Side-chain swaps in a nanobody against a Streptomyces peptidase inhibitor family I36 protein

The target, peptidase inhibitor family I36 protein from Streptomyces (possibly one domain of it): MKDKMIISKRAVQTAVAVACAVFGLAGPASASTAGANACTSGNSCASISGLTGHAAANNNGADCAYKNLCLYTGTNYTGTRYDLYSCKTYYLLKWYGNGSYVNNETANAVANYYDENGGYLHSDVPGMKSGQMDYSPVWSVRNC

The starting nanobody, numbered sequentially along the chain: EVQLVESGGGLVQAGGSLRLSCVASGIDISNDLLAWYRQPPGNERDWVATIKGGNKNYADSVKGRFTVSRDNAKNTLYLQMNSLEPEDTATYYCWDSLYNIWGQGTLVTVSS

A model of the two together, with the target as the first chain:
Amino acid sequence: MKDKMIISKRAVQTAVAVACAVFGLAGPASASTAGANACTSGNSCASISGLTGHAAANNNGADCAYKNLCLYTGTNYTGTRYDLYSCKTYYLLKWYGNGSYVNNETANAVANYYDENGGYLHSDVPGMKSGQMDYSPVWSVRNC
Amino acid sequence: EVQLVESGGGLVQAGGSLRLSCVASGIDISNDLLAWYRQPPGNERDWVATIKGGNKNYADSVKGRFTVSRDNAKNTLYLQMNSLEPEDTATYYCWDSLYNIWGQGTLVTVSS
């Protein structure tokens, strides 16, 4: 079970991208409209590999559709919303600050959050939500 | 056989307290992510509380009134419910996420 290292510092830091991009490949972006260093704190350049972000509707997380775990780059369900639907491990790129989440998944689902070394951080289950989640230690979420 | 069995439900007046128990058999729940859910009459199941290790989380509607805990020696999950309100009326279920098993539920009725 080890040959595919799912979480590594290189995987997170491979893309020294120029802009806060919708795609996760531009993940560790080094530049933005405000300048390269804008992507070293907060969640302005945050993305999830393989997912397209959506502008949050700013309605206290009611925009999180059923069957999804939704991660928000802003606190109180604001910013960019990422919809985690499939049972797999998702990698967070450049999430350096506080955001939020809504777990609107089907019964029996569990989302587990891990740090850069695979260390357990947090779990949420269907019906849980939080307007403030510190994503800075979080490198991946396994949503099953 | 593997099962979870809830107990401790009943009829209580508003402002009262109850302690629910969920006894596990056939599995060891010591390190599992465990949850309490409730289903009000005619409504969908709502999340109430979770516990994993020392980490506890509560729905906003119960925060400060309910406490989840676990006694590993008795292989039992607890929900201490204080300051009960009529809207707490529901069937309460425990869930072990690792084994994906549910108890049969225990009914709590809070009268005004």

All structures and outcomes here are computed, and none has been confirmed by experiment.

Trial 1. The binder takes four swaps: p.Thr50Trp and p.Lys52Thr in CDR2, and p.Trp95Thr and p.Asn100Thr in CDR3. On the target, Thr50 grazes Val125 and Met128, Lys52 rests against Tyr120, Trp95 covers Asn108, Val110 and Val125, and Asn100 meets Asn108. Together the swaps greatly weaken predicted binding. No reliable pose emerges. Losing the broad Trp95 ring is a plausible cause, though any of the four could contribute.

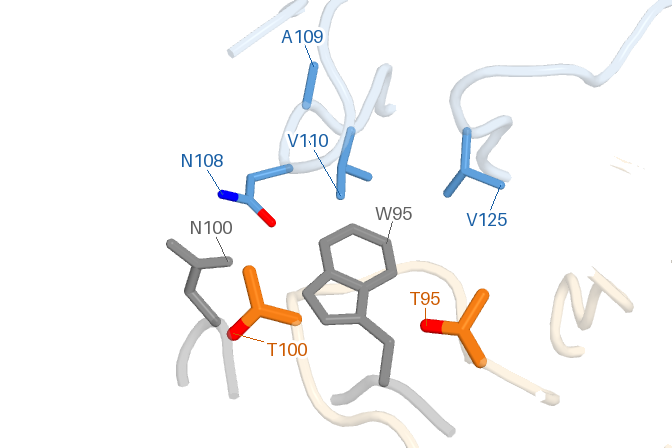
Binder swaps p.Asn100Thr and p.Trp95Thr near target Asn108, Val110 and Val125, with old side chains gray, new ones orange and target residues blue. Only one of the repeated predictions is pictured each time, with dashes for its possible hydrogen bonds; the description keeps to bonds found in a majority of the models.

Trial 2. Both p.Ser97Gln and p.Asn100Tyr are in CDR3, where Ser97 brushes target Val110 and Asn100 touches target Asn108. Relative to the starting design, the pair seems to disfavor complex formation. Gln97 sits more firmly on Val110 and Tyr100 still meets Asn108, but binder Trp95 loses Val110 and framework Trp47 loses target Val125. The larger side chains may displace more useful contacts than they add.

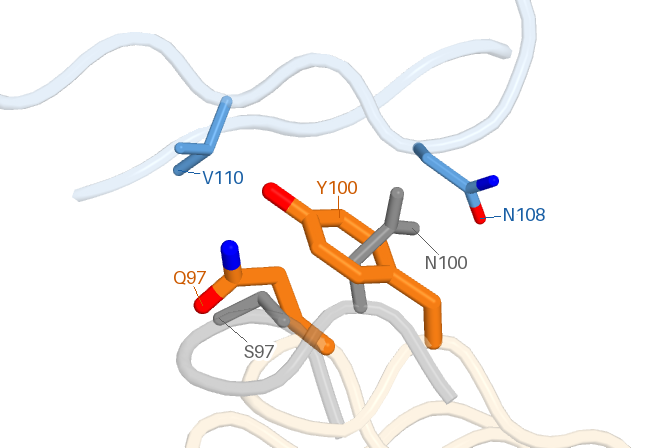
Binder swaps p.Asn100Tyr and p.Ser97Gln beside target Asn108 and Val110.

Trial 3. This trial combines p.Leu33Gly in CDR1 with p.Ser97His. Leu33 lies against target Val110 and Ser123, while Ser97 only just reaches Val110. Predicted recognition of the target is far poorer than in the starting design, and the variant cannot be placed with confidence. Glycine probably leaves a hydrophobic gap, and histidine may crowd the area around Val110.

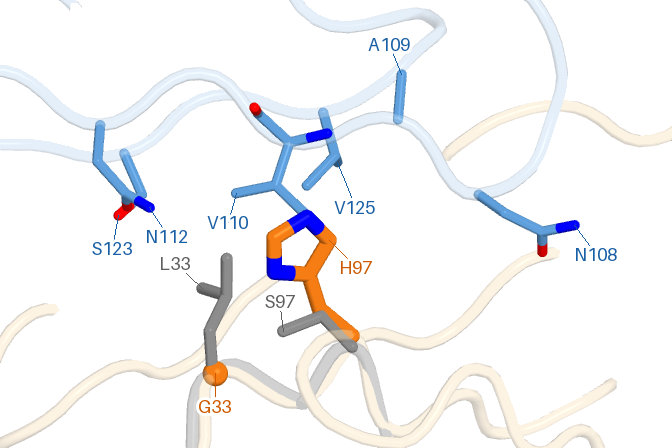
Binder swaps p.Ser97His and p.Leu33Gly, laid onto the earlier design's pose, near target Val110, Ser123 and Val125.

Trial 4. The swaps are p.Lys52Arg and p.Asn55Lys in CDR2, and p.Tyr99His and p.Asn100Ser in CDR3. Lys52 touches target Tyr120, Asn55 skims Tyr120 and Leu121, Tyr99 has no steady partner, and Asn100 meets Asn108. The model suggests that affinity stays about where it was, so the starting design stands. Arg52 keeps Tyr120 and hydrogen-bonds to target Asn112 and Ser123, while Lys55 bonds to His122 and the Leu121 backbone. Neither His99 nor Ser100 holds a contact. The new bonds may merely repay the cost of shedding water, or offset the lost Asn108 contact.

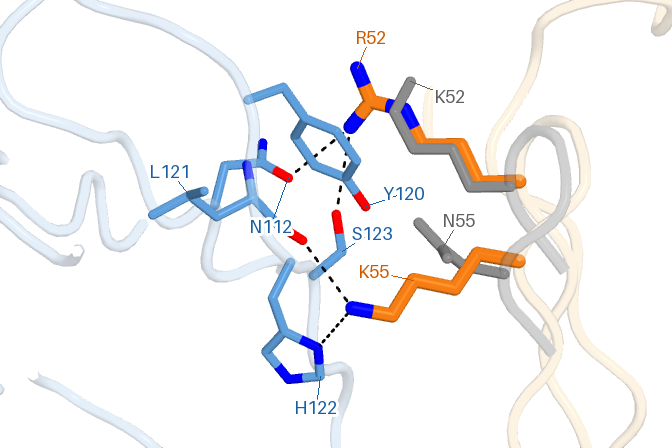
Binder swaps p.Lys52Arg and p.Asn55Lys with target Asn112, Tyr120, Leu121, His122 and Ser123.

Trial 5. Here p.Gly53Asn in CDR2 accompanies p.Asn100Thr. Gly53 has no lasting target contact, and Asn100 lies against target Asn108. The pair strengthens predicted binding, and both swaps carry forward in the best design so far. Asn53 also finds no steady partner and Thr100 still touches Asn108, so the contacts do not explain the gain.

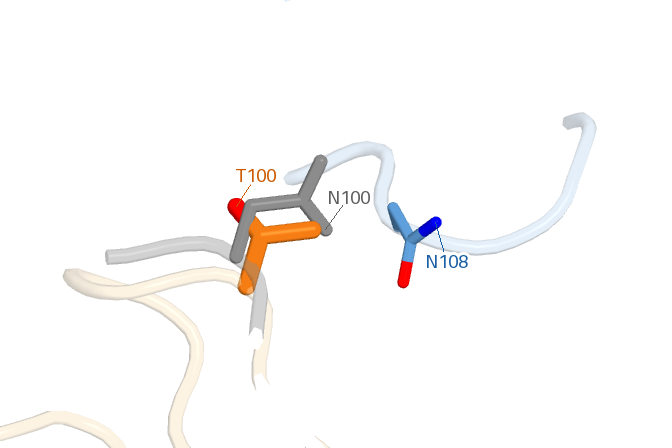
Binder swap p.Asn100Thr next to target Asn108.

Trial 6. The binder receives p.Thr50Tyr and p.Trp95Thr. Thr50 lightly touches target Val125 and Met128, while Trp95 spans Asn108, Val110 and Val125 and now also hydrogen-bonds to Asn108. Relative to the best design so far, the swaps seem to strongly disfavor complex formation. There is no dependable pose. As in trial 1, an aromatic ring arrives at 50 as one leaves 95, so crowding and lost coverage cannot be told apart.

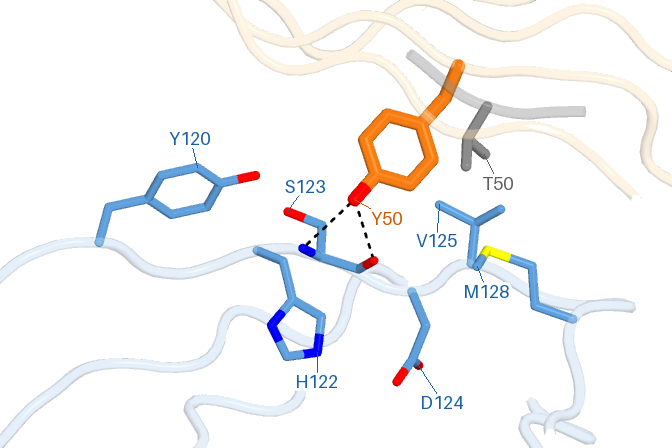
Binder swap p.Thr50Tyr near target His122, Ser123, Val125 and Met128.

Trial 7. This variant carries p.Leu33Val, p.Thr50Ser, p.Trp95Val and p.Ser97Gln. Leu33 contacts target Val110 and Ser123, and Trp95 bonds to Asn108 while covering both Val110 and Val125. Thr50 grazes Val125 and Met128, and Ser97 grazes Val110. Predicted recognition is much poorer than in the best design so far, with no trustworthy placement. Three side chains shrink around the target's two valines, suggesting that hydrophobic character needs enough reach to be useful.

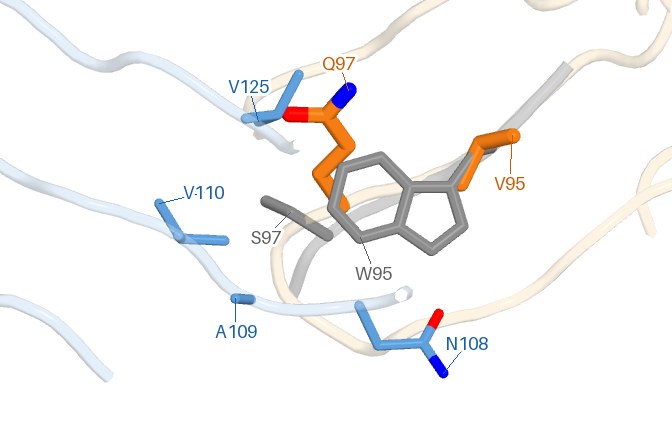
Binder swaps p.Ser97Gln and p.Trp95Val, laid onto the earlier design's pose, near target Asn108, Val110 and Val125.

Trial 8. CDR2 takes p.Asn55Lys and p.Asn57Tyr, and CDR3 takes p.Ser97Ala and p.Tyr99His. Asn55 skims target Tyr120 and Leu121, Asn57 rests on Met128, Ser97 brushes Val110, and Tyr99 has no stable contact. The model suggests higher affinity than before, and all four swaps join the best design so far. Tyr57 lies against His122 and Met128 on the target's strands and hydrogen-bonds to His122. Ala97 still brushes Val110, Lys55 and His99 hold no contacts, and binder Leu33 trades Val110 and Ser123 for Val125. Tyrosine's ring and hydroxyl offer the likeliest explanation, although this trial does not isolate them.

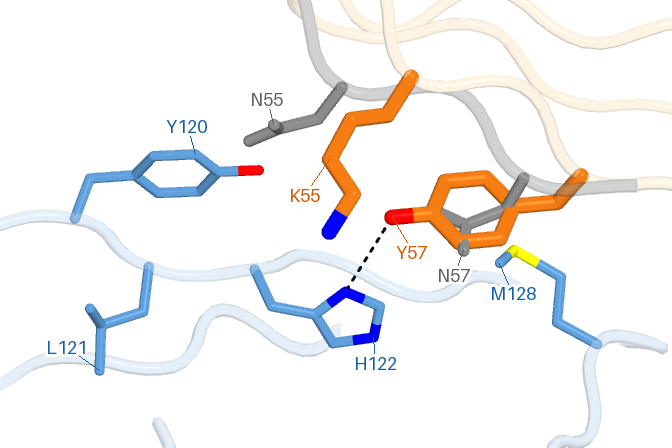
Binder swaps p.Asn57Tyr and p.Asn55Lys with target Tyr120, Leu121, His122 and Met128.

Trial 9. Both p.Thr50Pro and p.Tyr57Leu fall in CDR2. Thr50 now sits against target Met128, and Tyr57 touches Met128 and bonds to His122. The swaps sharply weaken predicted binding. The complex has no reliable arrangement. Proline could distort the binder's backbone, and leucine offers neither a ring nor a hydroxyl to His122.

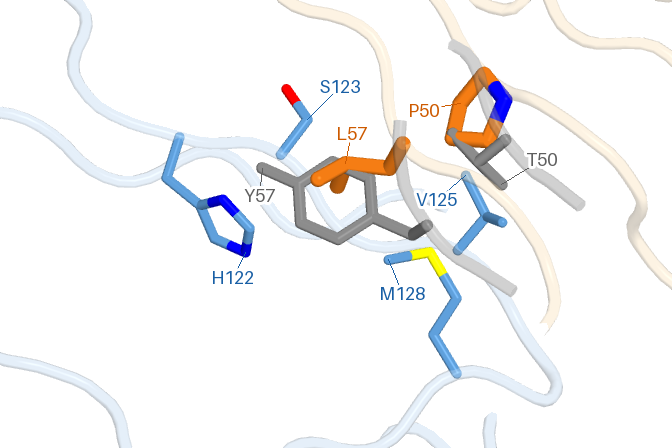
Binder swaps p.Tyr57Leu and p.Thr50Pro near target His122, Val125 and Met128.

Trial 10. The swaps are p.Leu33Thr, p.Lys52Phe, p.Tyr57Glu and p.Thr100Asp. On the target, Leu33 meets Val125, Lys52 meets Tyr120, Tyr57 engages His122 and Met128, and Thr100 touches Asn108. Relative to the best design so far, the set seems to heavily disfavor complex formation. Its pose is uncertain. Polar or acidic groups may be poor partners for Val125 and Met128, but four simultaneous changes leave the cause open.

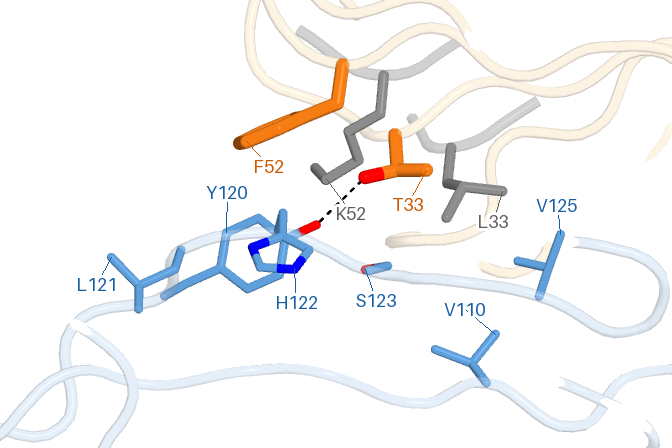
Binder swaps p.Leu33Thr and p.Lys52Phe near target Tyr120, Ser123 and Val125.

Trial 11. This trial brings p.Leu33Tyr, p.Asn53Arg, p.Tyr57Phe and p.Trp95Phe. Leu33 touches target Val125, Asn53 now grazes Tyr120, Tyr57 bonds to His122 and contacts Met128, and Trp95 bonds to Asn108 and contacts Val125. Predicted recognition is far poorer than in the best design so far, and no convincing pose forms. The phenylalanines keep aromatic rings but cannot make those hydrogen bonds, and tyrosine may be too bulky at 33.

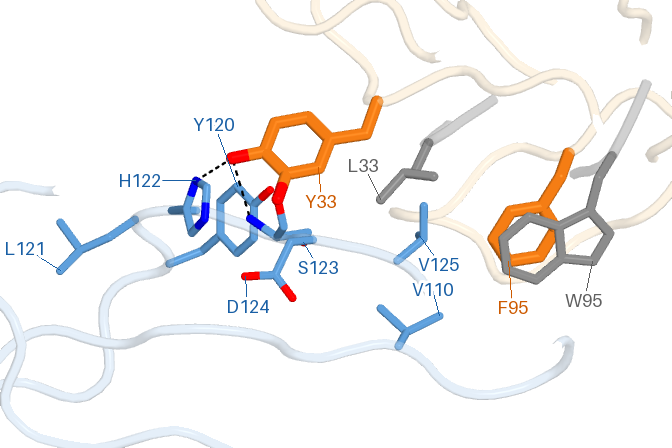
Binder swaps p.Leu33Tyr and p.Trp95Phe near target Val110, Ser123 and Val125.

Trial 12. Here p.Asp28Thr in CDR1 is paired with p.Thr100Gln. Asp28 has no steady target partner, and Thr100 lies against target Asn108. The model suggests that affinity remains about the same, so neither swap is kept. Thr28 makes no lasting contact, while the longer Gln100 touches Asn108 and hydrogen-bonds to its backbone. Binder Leu33 regains target Val110 and Ser123, but Trp95 loses its bond to Asn108, so gains and losses may cancel.

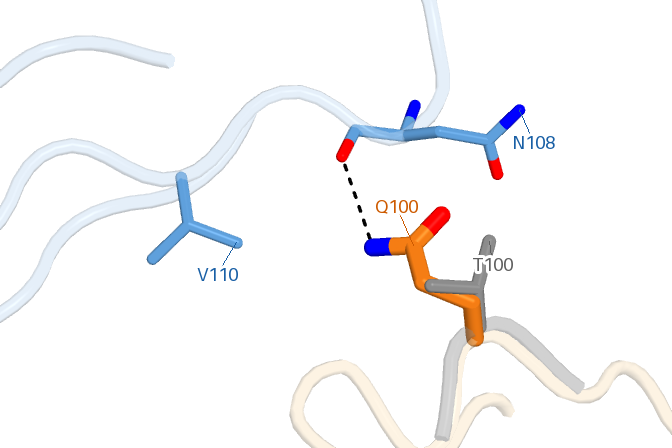
Binder swap p.Thr100Gln beside target Asn108 and Val110.

Trial 13. CDR2 receives p.Lys52Asp and p.Tyr57Met. Lys52 rests against target Tyr120, while Tyr57 covers His122 and Met128 and bonds to His122. The pair greatly weakens predicted binding. Asp52 hydrogen-bonds to Tyr120 in place of lysine's packing, and Met57 keeps Met128 but loses His122. One new bond apparently cannot make up for the lost surface, and the charge reversal may also cost something.

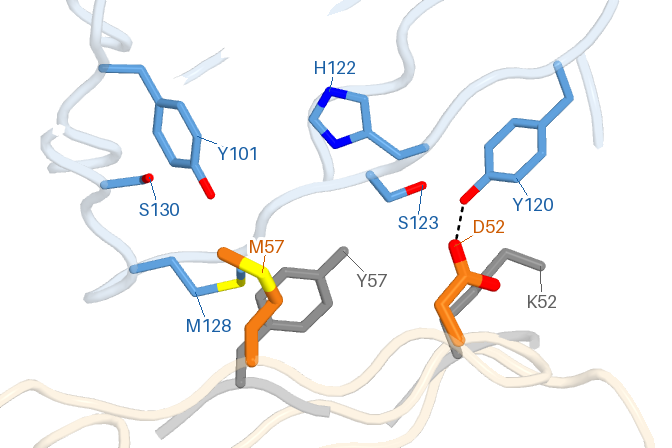
Binder swaps p.Tyr57Met and p.Lys52Asp with target Tyr120, His122 and Met128.

Trial 14. In CDR3, p.Leu98Thr comes with p.Thr100Gln. Leu98 has no stable target contact, and Thr100 touches target Asn108. Relative to the best design so far, the pair seems to favor complex formation, and both swaps carry forward. Gln100 again bonds to the Asn108 backbone as binder Trp95 loses its bond to that residue, and Leu33 regains target Ser123. Thr98 has no steady partner. Since Gln100 brings no net gain in trial 12, Thr98 may help indirectly, or Thr28 may have masked a benefit there.

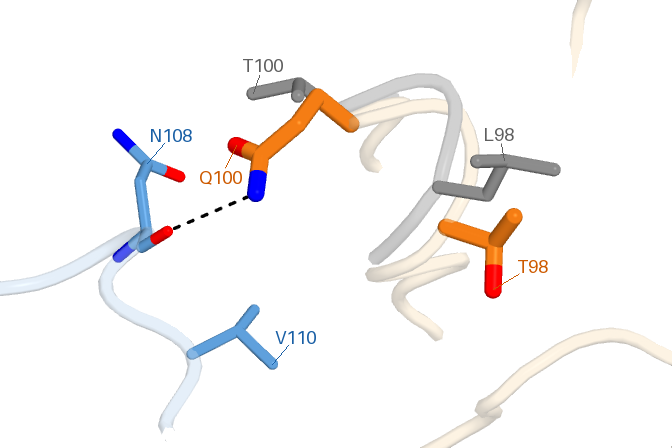
Binder swaps p.Thr100Gln and p.Leu98Thr near target Asn108 and Val110.

Trial 15. The swaps p.Tyr57Asn and p.Gln100Asn restore two starting residues. Tyr57 lies against target His122 and Met128, and Gln100 bonds to the Asn108 backbone. Predicted recognition is poorer than in the best design so far. Asn57 keeps only Met128, Asn100 touches Asn108 without the bond, and binder Leu33 loses target Val125. The shorter side chains probably lack the reach, though their separate effects are unknown.

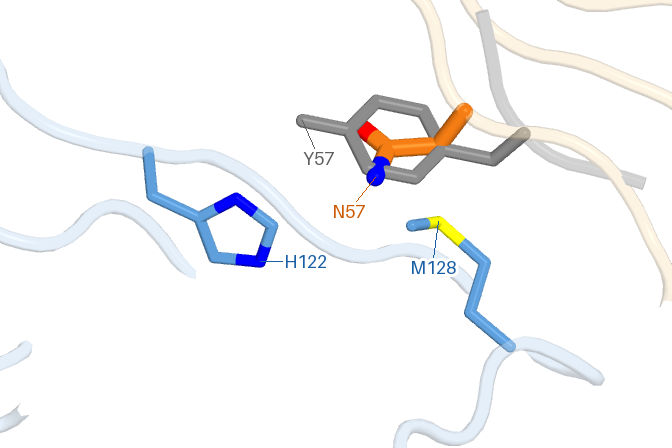
Binder swap p.Tyr57Asn beside target His122 and Met128.

Trial 16. This variant combines p.Leu33Gly and p.Tyr57Phe. Leu33 contacts target Ser123 and Val125, and Tyr57 contacts His122 and Met128. The model suggests far lower affinity than before, and gives no dependable pose. Phenylalanine preserves the ring, so stripping away Leu33 looks the likelier cause, as in trial 3, although the missing hydroxyl could matter too.

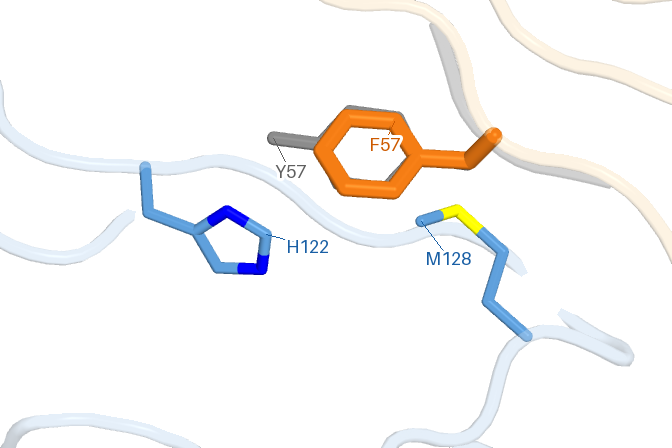
Binder swap p.Tyr57Phe, laid onto the earlier design's pose, beside target His122 and Met128.

The best design overall comes from trial 14. It carries p.Gly53Asn, p.Asn55Lys, p.Asn57Tyr, p.Ser97Ala, p.Leu98Thr, p.Tyr99His and p.Asn100Gln, has a confidently modelled interface, and is predicted to bind far better than the start.

Its sequence: EVQLVESGGGLVQAGGSLRLSCVASGIDISNDLLAWYRQPPGNERDWVATIKNGKKYYADSVKGRFTVSRDNAKNTLYLQMNSLEPEDTATYYCWDATHQIWGQGTLVTVSS

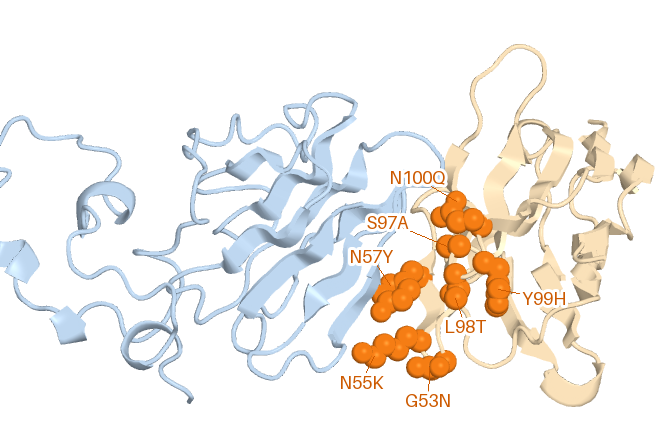
The whole final complex, with the target pale blue, the binder pale orange and side chains that differ from the start as orange spheres.

For this target, the predictions favor hydrophobic coverage around Val125 and Met128, supported by hydrogen bonds to nearby loops. On the binder, that means keeping Leu33 against target Ser123 and Val125, the broad Trp95 ring over Asn108 and Val125, and a compact Thr50 by Met128. Every variant changing one of these fares far worse, though always with other swaps present. The untested framework contacts also persist: binder Tyr37 bonds to the target's Pro126 backbone, Trp47 lies against Gly127 and Met128, and Trp102 bonds to Asn108.

Elsewhere on the binder, the predictions favor tyrosine at 57 to span target His122 and Met128, a long basic side chain at 52 beside Tyr120, a small one at 97 near Val110, and glutamine at 100 to reach the Asn108 backbone. All of these preferences are inferred from combined swaps. The predictions argue against shrinking the hydrophobic anchors, adding bulk at 50 or 97, placing acids at 52 or 57, and assuming that extra hydrogen bonds alone will improve a design.